Reshaping a nanobody against a ribosomal subunit interface protein

The surface this nanobody covers is mostly helical: two helices and their adjoining loops on a ribosomal subunit interface protein from Betaproteobacteria. It mixes aromatic and small side chains with charged ones. Every structure and effect described here is a computational prediction, judged at the interface, and nothing has been measured.

The target sequence is MKIDIRSQGITVSDDLREHIERCVNFGLDWAEHDVDRIVVSLSDINGPRGGNDKRCHLRIPLSRMRDVVIEEVACDLQAAIAHAVDRAAGSLERSLSRQREFGPTPVFSAEE

The starting nanobody is EVQLVESGGGLVQAGGSLRLSCVASGISSLSPWMAWYRQPPGNERDWVATIIDDSTFYADSVKGRFTVSRDNAKNTLYLQMNSLEPEDTATYYCWDVRRRIWGQGTLVTVSS

Co-folded model of the target and the binder:
């Protein structure tokens, strides 16, 4: 599973990269046969609240299904990343379970 | 069969402290990635805290007040909750992120 890390206004240190890799490995490696890559987009959000909020946008491109997209905002970027991966794992599990029961597009739903 | 059982919940006054435990059975060791969630009455389950190996992460609302830890020899995850507020009233669940297993929950009620 490839991890594509993108950032705007945030330096991706070795420690941050290692954290992202650890989260994806522990949280998503069970799906390595169904997922080719994960896109992690990080940004620094300036707000009126005083602290620097950080944004983690996670996208998992999927064949024959809608991409899994999760967004987390928190003061602690590593916390936002961990929580985003946990949520993405749950969403992915639900999507893959539906596919296994019916295949990519259920006949009963018709082309609609 | 792997099971997670939370304990230590109860009624506590605002400003008080409580320590929750989550004991894992049916496995030789806790997963590297464990988490605490809580569900306030009538609301969705909210993330509280995460531990990944030796690193800990917290929701903004509990940071500085709650501490997650574990004792691998006892297969036990802990949540130390200090400076409790009525808004912390919820059923607290431990979550094994890799195995995707919830505990049964333990109720915490914080009175003013």
């Amino acid at each position: 599973m490839k991890i594509d890390i993108r950032s705007q206004g945030i330096t991706v240190s070795d420690d941050l990269r290692e954290h992202i890799e650890r989260c994806v490995n522990f949280g998503l490696d069970w799906a390595e046969h169904d997922v080719d890559r994960i896109v992690v987009s990080l940004s620094d959000i300036n707000g009126p609240r005083g602290g620097n909020d950080k944004r983690c946008h996670l996208r998992i491109p999927l064949s024959r299904m809608r991409d899994v997209v999760i967004e987390e905002v928190a003061c602690d970027l590593q916390a936002a990343i961990a929580h985003a991966v946990d949520r993405a794992a749950g969403s992915l599990e639900r999507s893959l379970s539906r596919q296994r029961e019916f295949g990519p597009t259920p006949v009963f739903s018709a082309e609609e | 069969e792997v099971q997670l059982v939370e304990s230590g919940g109860g009624l506590v006054q605002a400003g008080g402290s409580l320590r929750l435990s989550c004991v894992a059975s049916g496995i030789s060791s806790l997963s590297p990635w464990m988490a605490w969630y809580r569900q306030p009455p009538g609301n969705e389950r909210d993330w509280v805290a995460t531990i990944i190996d030796d690193s800990t992460f917290y929701a903004d609302s509990v940071k500085g007040r709650f501490t997650v830890s574990r004792d691998n020899a006892k297969n036990t995850l802990y949540l130390q909750m200090n400076s409790l507020e009525p808004e912390d009233t919820a059923t607290y669940y431990c979550w094994d992120v890799r195995r995707r297993i919830w505990g049964q929950g333990t109720l915490v009620t914080v009175s003013s």

Numbering runs sequentially along each chain, without an antibody scheme. Mutations are always in the binder, and each mutant is built on the current lead, initially the starting design.

If Asp53Glu is engineered into the binder, the target is predicted to find it a tighter partner. In CDR2, aspartate rests against target Phe26. Glutamate keeps that contact and adds a salt bridge to target Arg22, probably thanks to its extra methylene. This becomes the current lead.

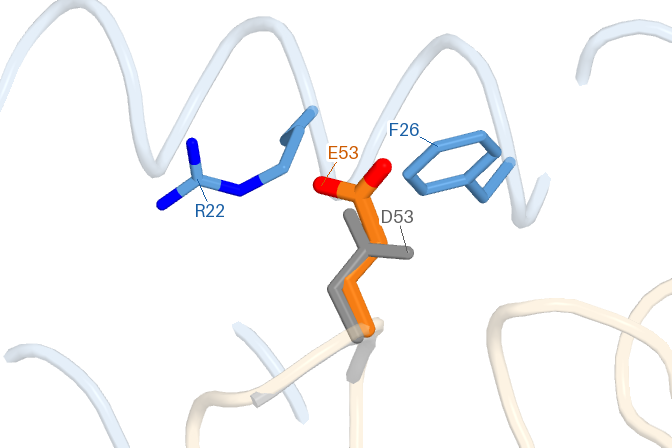
Asp53Glu beside target Arg22 and Phe26, with the old side chain gray, the new one orange and target residues blue. These views use one predicted model apiece and draw its polar contacts as dashes; the description keeps to bonds found in a majority of the models.

The Pro32Ala + Arg100Lys mutant is modelled to associate more readily than the current lead. In CDR1, alanine meets target Phe26 as proline did. In CDR3, lysine gives up arginine's salt bridge to target Glu93 and lies against that residue and Ala89. The contacts don't explain the gain, but both mutations carry forward.

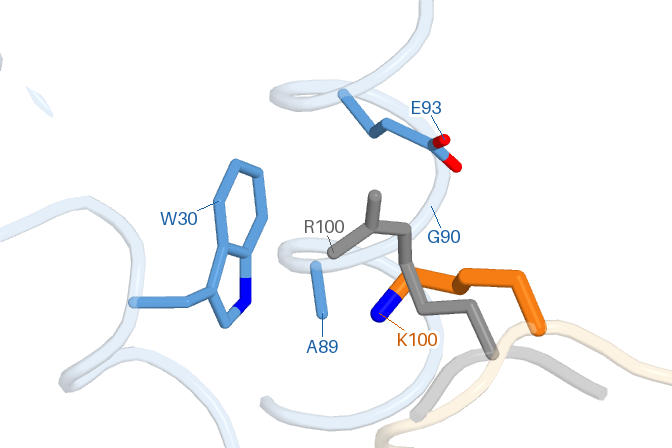
Arg100Lys with target Trp30, Ala89, Gly90 and Glu93.

The binder bearing Arg98Pro underperforms the current lead in the prediction. This CDR3 arginine pairs with target Asp29, whereas proline only grazes Phe26. Losing the salt bridge is the likely cost, and the mutant is dropped.

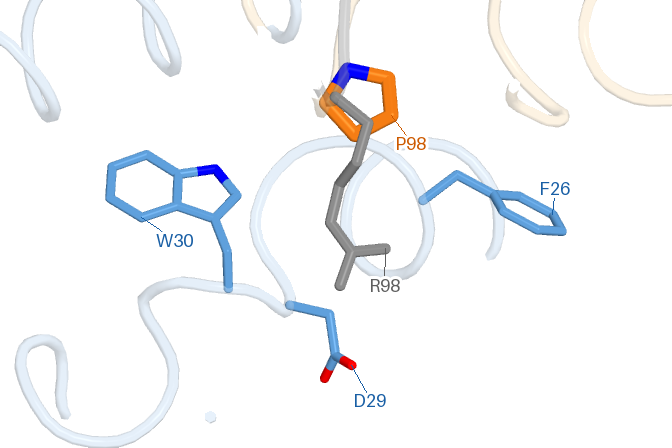
Arg98Pro with target Phe26, Asp29 and Trp30.

Consider Ala32Val + Phe57Glu. Predicted affinity falls sharply, and the model cannot place the binder reliably. Binder Phe57, in CDR2, had covered target His19, Gln78, Ala79 and Ala82, a patch probably ill suited to a carboxylate. Valine could also crowd target Phe26.

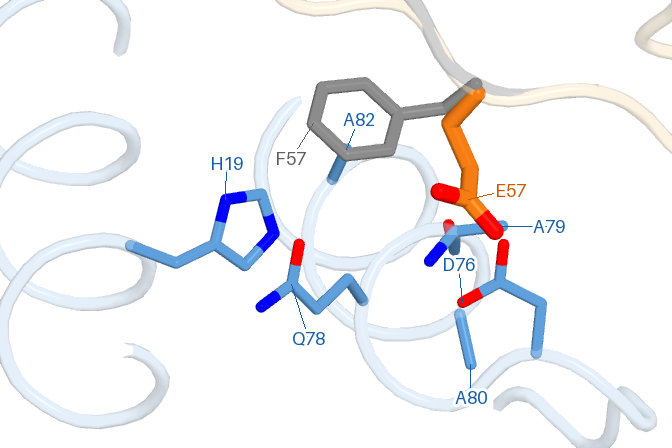
Phe57Glu, laid onto the earlier pose, near target His19, Gln78, Ala79 and Ala82.

Per the model, Trp33Phe + Ser55Asp + Arg98Pro probably boosts affinity. In CDR1, phenylalanine keeps tryptophan's contacts across both helices: target Cys23, Phe26, Gly27, Ala82, Val85 and Asp86. In CDR2, Asp55 forms a salt bridge to target Arg22 where serine had no lasting contact. Proline again forfeits the link to target Asp29; since it hurt alone, the other mutations probably outweigh it. All three enter the current lead.

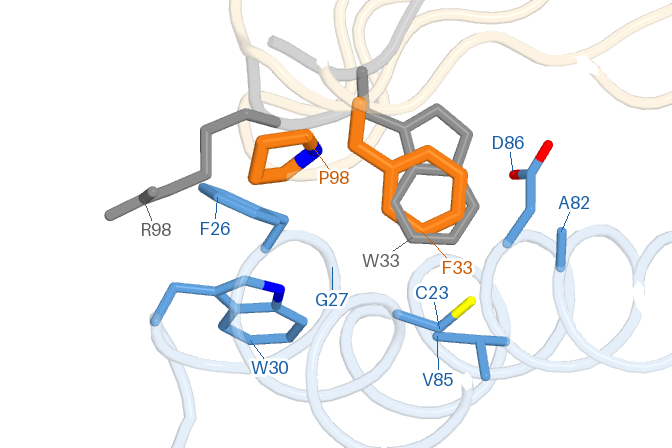
Trp33Phe and Arg98Pro with target Cys23, Phe26, Trp30, Ala82, Val85 and Asp86.

With Ala32Gly + Phe33Ile engineered in, the target should find a much looser partner, by prediction. Glycine hardly reaches target Phe26, and isoleucine touches only that residue. Binder Thr50 now meets target Ala82, but apparently cannot replace a ring spanning the helices.

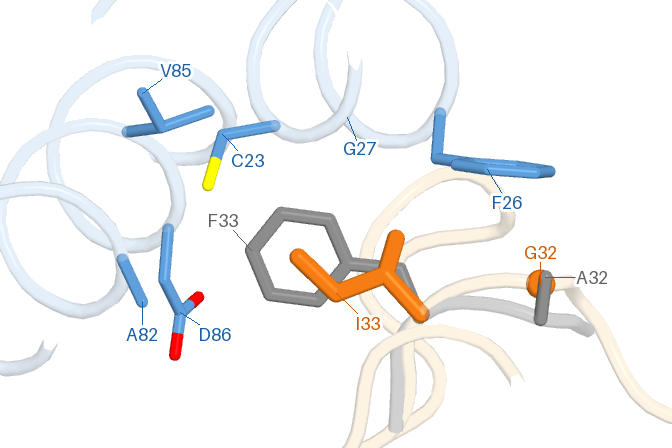
Phe33Ile and Ala32Gly with target Cys23, Phe26, Ala82 and Val85.

The Ile52Phe + Asp55Tyr + Phe57Ile mutant is expected to associate far less readily. Phe52 touches more of the target than isoleucine did, but its backbone hydrogen bond to target Arg22 is gone. Tyr55 trades the salt bridge for contact with target His19 and Gln78, while Ile57 moves to Ala79 and His83. The binder shifts, suggesting that this rearranged CDR2 no longer fits the original position.

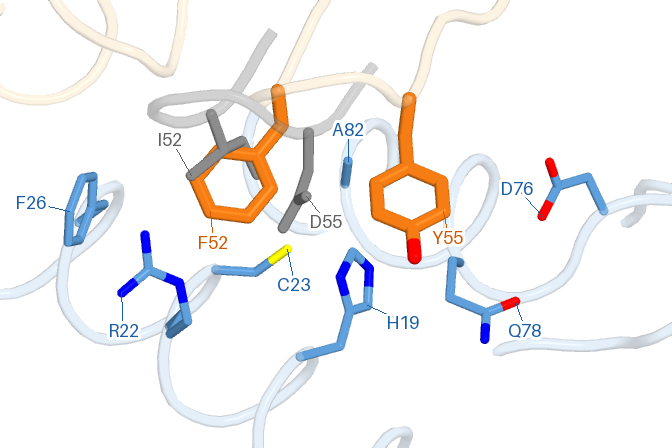
Ile52Phe and Asp55Tyr with target His19, Arg22, Phe26 and Gln78.

A binder carrying Trp95Asn + Pro98Ile does worse than the current lead in the model. Trp95, in CDR3, donates a hydrogen bond to target Asp86, which the shorter asparagine scarcely reaches. Position 98 remains marginal, so the lost bond is the likelier cause.

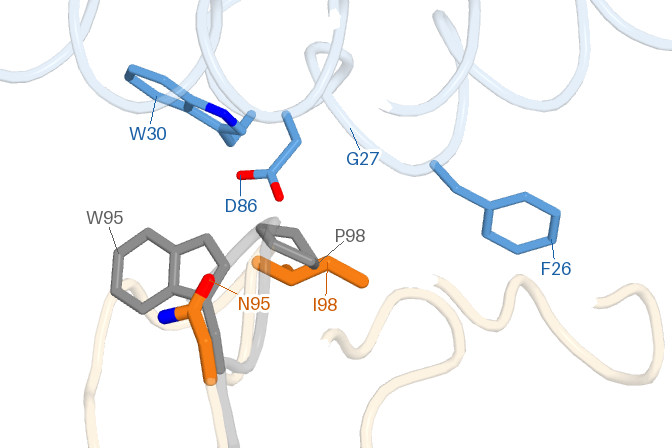
Pro98Ile and Trp95Asn with target Phe26, Trp30 and Asp86.

Take Val97Tyr + Pro98Val. Computed affinity is greatly lowered, and no dependable complex emerges. Binder Val97 had sat against target Asp86, where tyrosine may be too bulky, though replacing proline could also disturb CDR3.

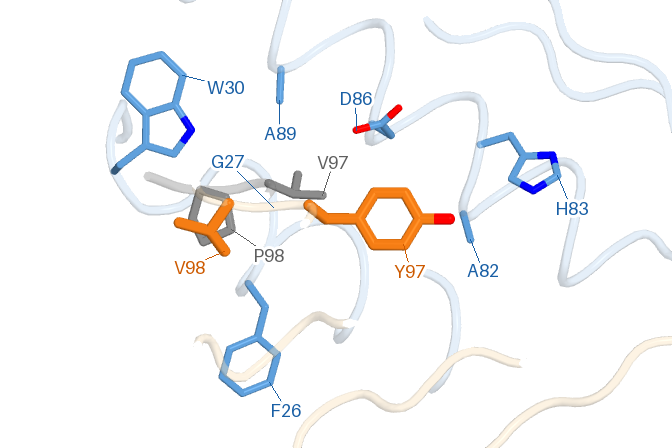
Val97Tyr and Pro98Val with target Phe26, Trp30, Asp86 and Ala89.

The model suggests that Phe33Leu + Glu53Asp lowers affinity substantially. Leucine, like isoleucine, retains only target Phe26. Asp53 still pairs with target Arg22 but leaves Phe26. Both changes thin the nonpolar contact, which plausibly explains the drop.

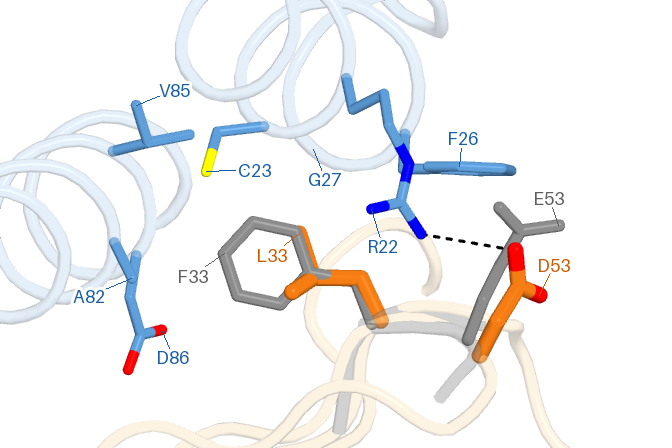
Phe33Leu and Glu53Asp with target Arg22, Cys23, Phe26 and Val85.

If Phe33Leu + Asp55Glu + Phe57Tyr is introduced, the predicted partnership is much looser. Glu55 preserves the salt bridge to target Arg22, and Tyr57 keeps the ring's contacts while adding a hydrogen bond to target His19. Leu33 again reaches only target Phe26, making it the main suspect.

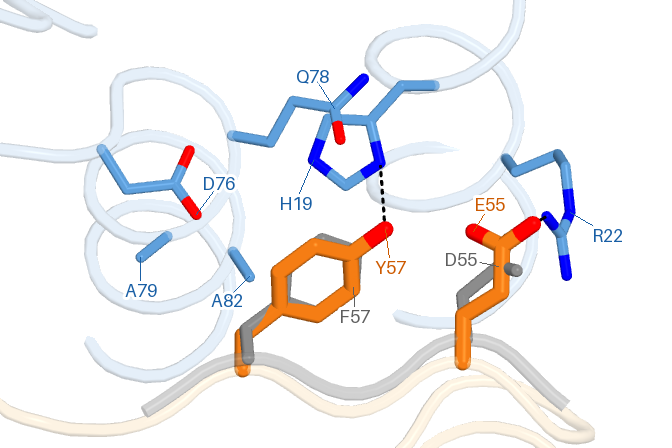
Phe57Tyr and Asp55Glu with target His19, Arg22, Gln78 and Ala79.

The Phe57Tyr + Val97His + Lys100Phe mutant is computed to associate much less readily. Tyr57 again bonds to target His19, and His97 to Asp86 and the Gly27 backbone. Phe100 extends lysine's contact with target Trp30 and Glu93 to Ala89 and Gly90. Yet binder Phe33 loses target Cys23 and Val85, so the new contacts may come at the expense of central packing.

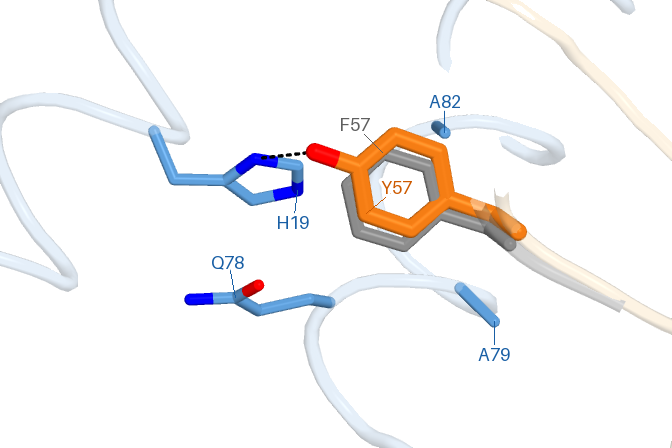
Phe57Tyr with target His19, Gln78, Ala79 and Ala82.

The binder with Asp55Ser + Val97Asp + Pro98Leu falls far behind the current lead in the prediction, with no trustworthy placement. Serine cannot keep the salt bridge to target Arg22, and Asp97 would face the like charge of target Asp86. Either could matter, as could the lost proline.

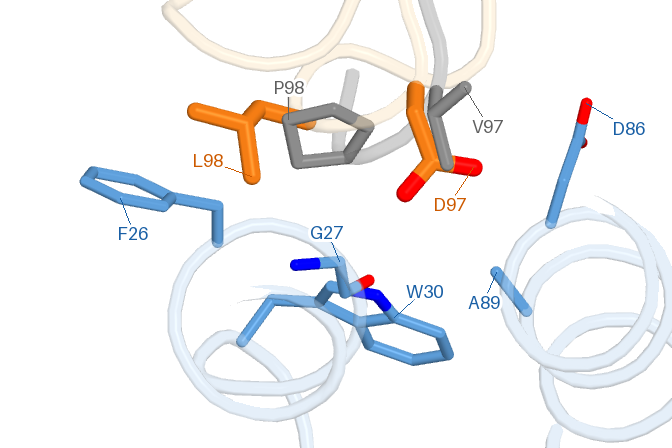
Val97Asp and Pro98Leu, laid onto the earlier pose, near target Phe26, Trp30 and Asp86.

Now consider Phe33Tyr + Ile52Phe. Modelled affinity drops steeply, and the binding orientation becomes uncertain. Both original residues touch target Cys23 and Phe26, so adding a hydroxyl and another ring may overfill that shared space.

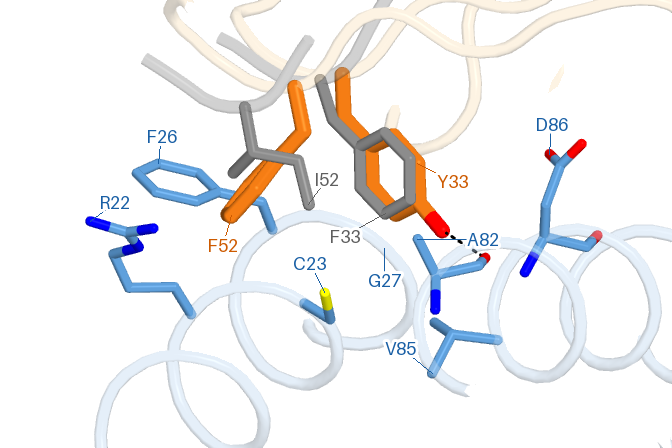
Phe33Tyr and Ile52Phe with target Arg22, Cys23, Phe26 and Val85.

According to the model, Trp95His + Val97Lys probably weakens binding greatly. Lys97 gains a salt bridge to target Asp86, but His95 loses tryptophan's hydrogen bond to it. Binder Phe33 also withdraws from target Cys23 and Val85. A complementary charge seems insufficient to cover those losses.

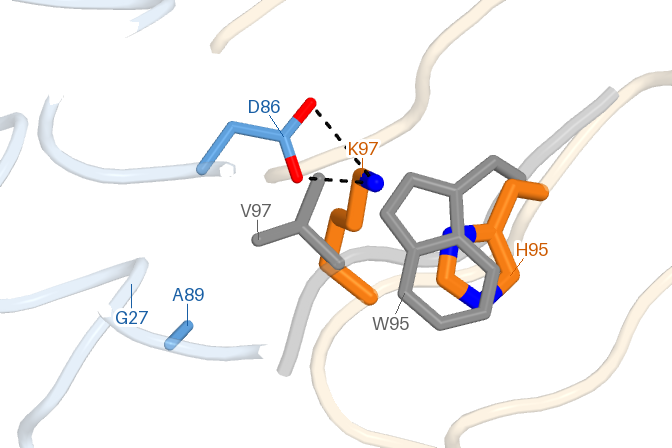
Val97Lys and Trp95His with target Gly27, Asp86 and Ala89.

Engineering in Ile52Val + Phe57Leu + Pro98Thr is expected to give the target a far looser partner. Val52 loses target Cys23 and the backbone bond to Arg22, while Leu57 loses target His19 and Ala82. Thr98 bonds to the backbone of target Phe26, but the smaller CDR2 side chains probably leave the interface underfilled.

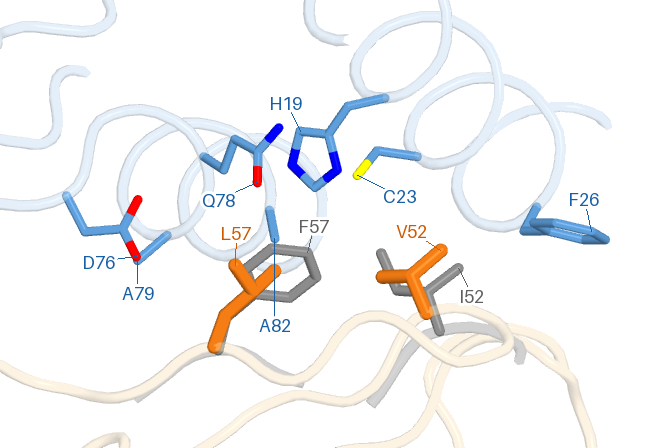
Phe57Leu and Ile52Val with target His19, Cys23, Phe26 and Ala82.

The Ala32Pro + Phe33Trp + Glu53Asp mutant is predicted to associate far less readily. These restored starting residues keep essentially the same contacts, so the explanation may lie nearby: binder Ile52 loses target Cys23 and its backbone bond to Arg22, and binder Tyr37 no longer nestles against target Asp86.

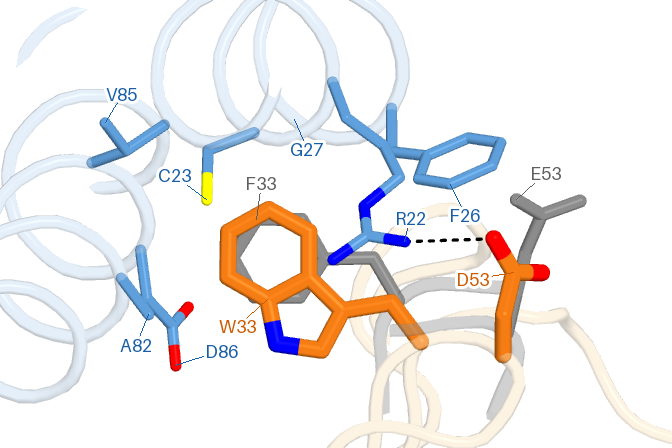
Phe33Trp and Glu53Asp with target Arg22, Cys23, Phe26 and Asp86.

The binder bearing Phe57Ile underperforms the current lead in the model. Isoleucine holds target Gln78 and Ala79 but misses His19 and Ala82, and framework Asp60 on the binder loses target Cys75. This isolated change suggests that the ring's breadth matters beyond simple hydrophobicity.

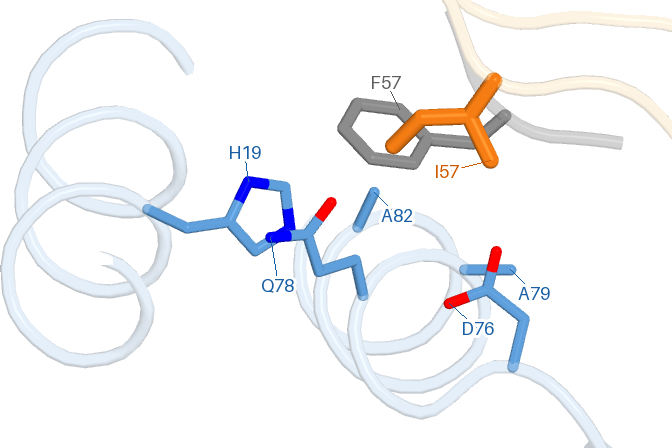
Phe57Ile with target His19, Gln78, Ala79 and Ala82.

The best design overall carries Pro32Ala + Trp33Phe + Asp53Glu + Ser55Asp + Arg98Pro + Lys at position 100 in place of Arg. Its interface is confidently modelled, and it is predicted to bind far better than the start.

Its sequence is EVQLVESGGGLVQAGGSLRLSCVASGISSLSAFMAWYRQPPGNERDWVATIIEDDTFYADSVKGRFTVSRDNAKNTLYLQMNSLEPEDTATYYCWDVPRKIWGQGTLVTVSS

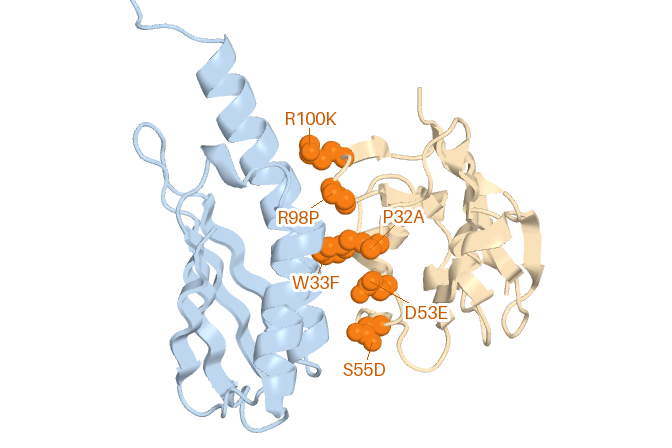
The final complex, with the target pale blue, the binder pale orange and side chains that differ from the start as orange spheres.

For this target, the predictions favor an aromatic centre with matched charges around it. Binder position 33 suits phenylalanine, reaching from target Cys23 and Phe26 across to Ala82 and Val85, with Ala32 and Ile52 alongside. Phe57 covers the His19 and Ala79 patch, while acidic residues at 53 and 55 engage target Arg22. Target Asp86 takes hydrogen bonds from binder Trp95 and Tyr37, with compact Val97 beside it. At the edges, binder Lys63 pairs with target Asp76, Trp47 meets target His83, and Lys100 lies against target Trp30 and Glu93. Pro98 came along in a favorable combination, but alone it was worse than arginine.

The predictions argue against aliphatic replacements at 33 or 57, resizing Ile52, shortening Trp95, and bulk or charge at 97, although most of that evidence comes from combined mutations. New hydrogen bonds and salt bridges do not rescue these mutants when the central packing loosens.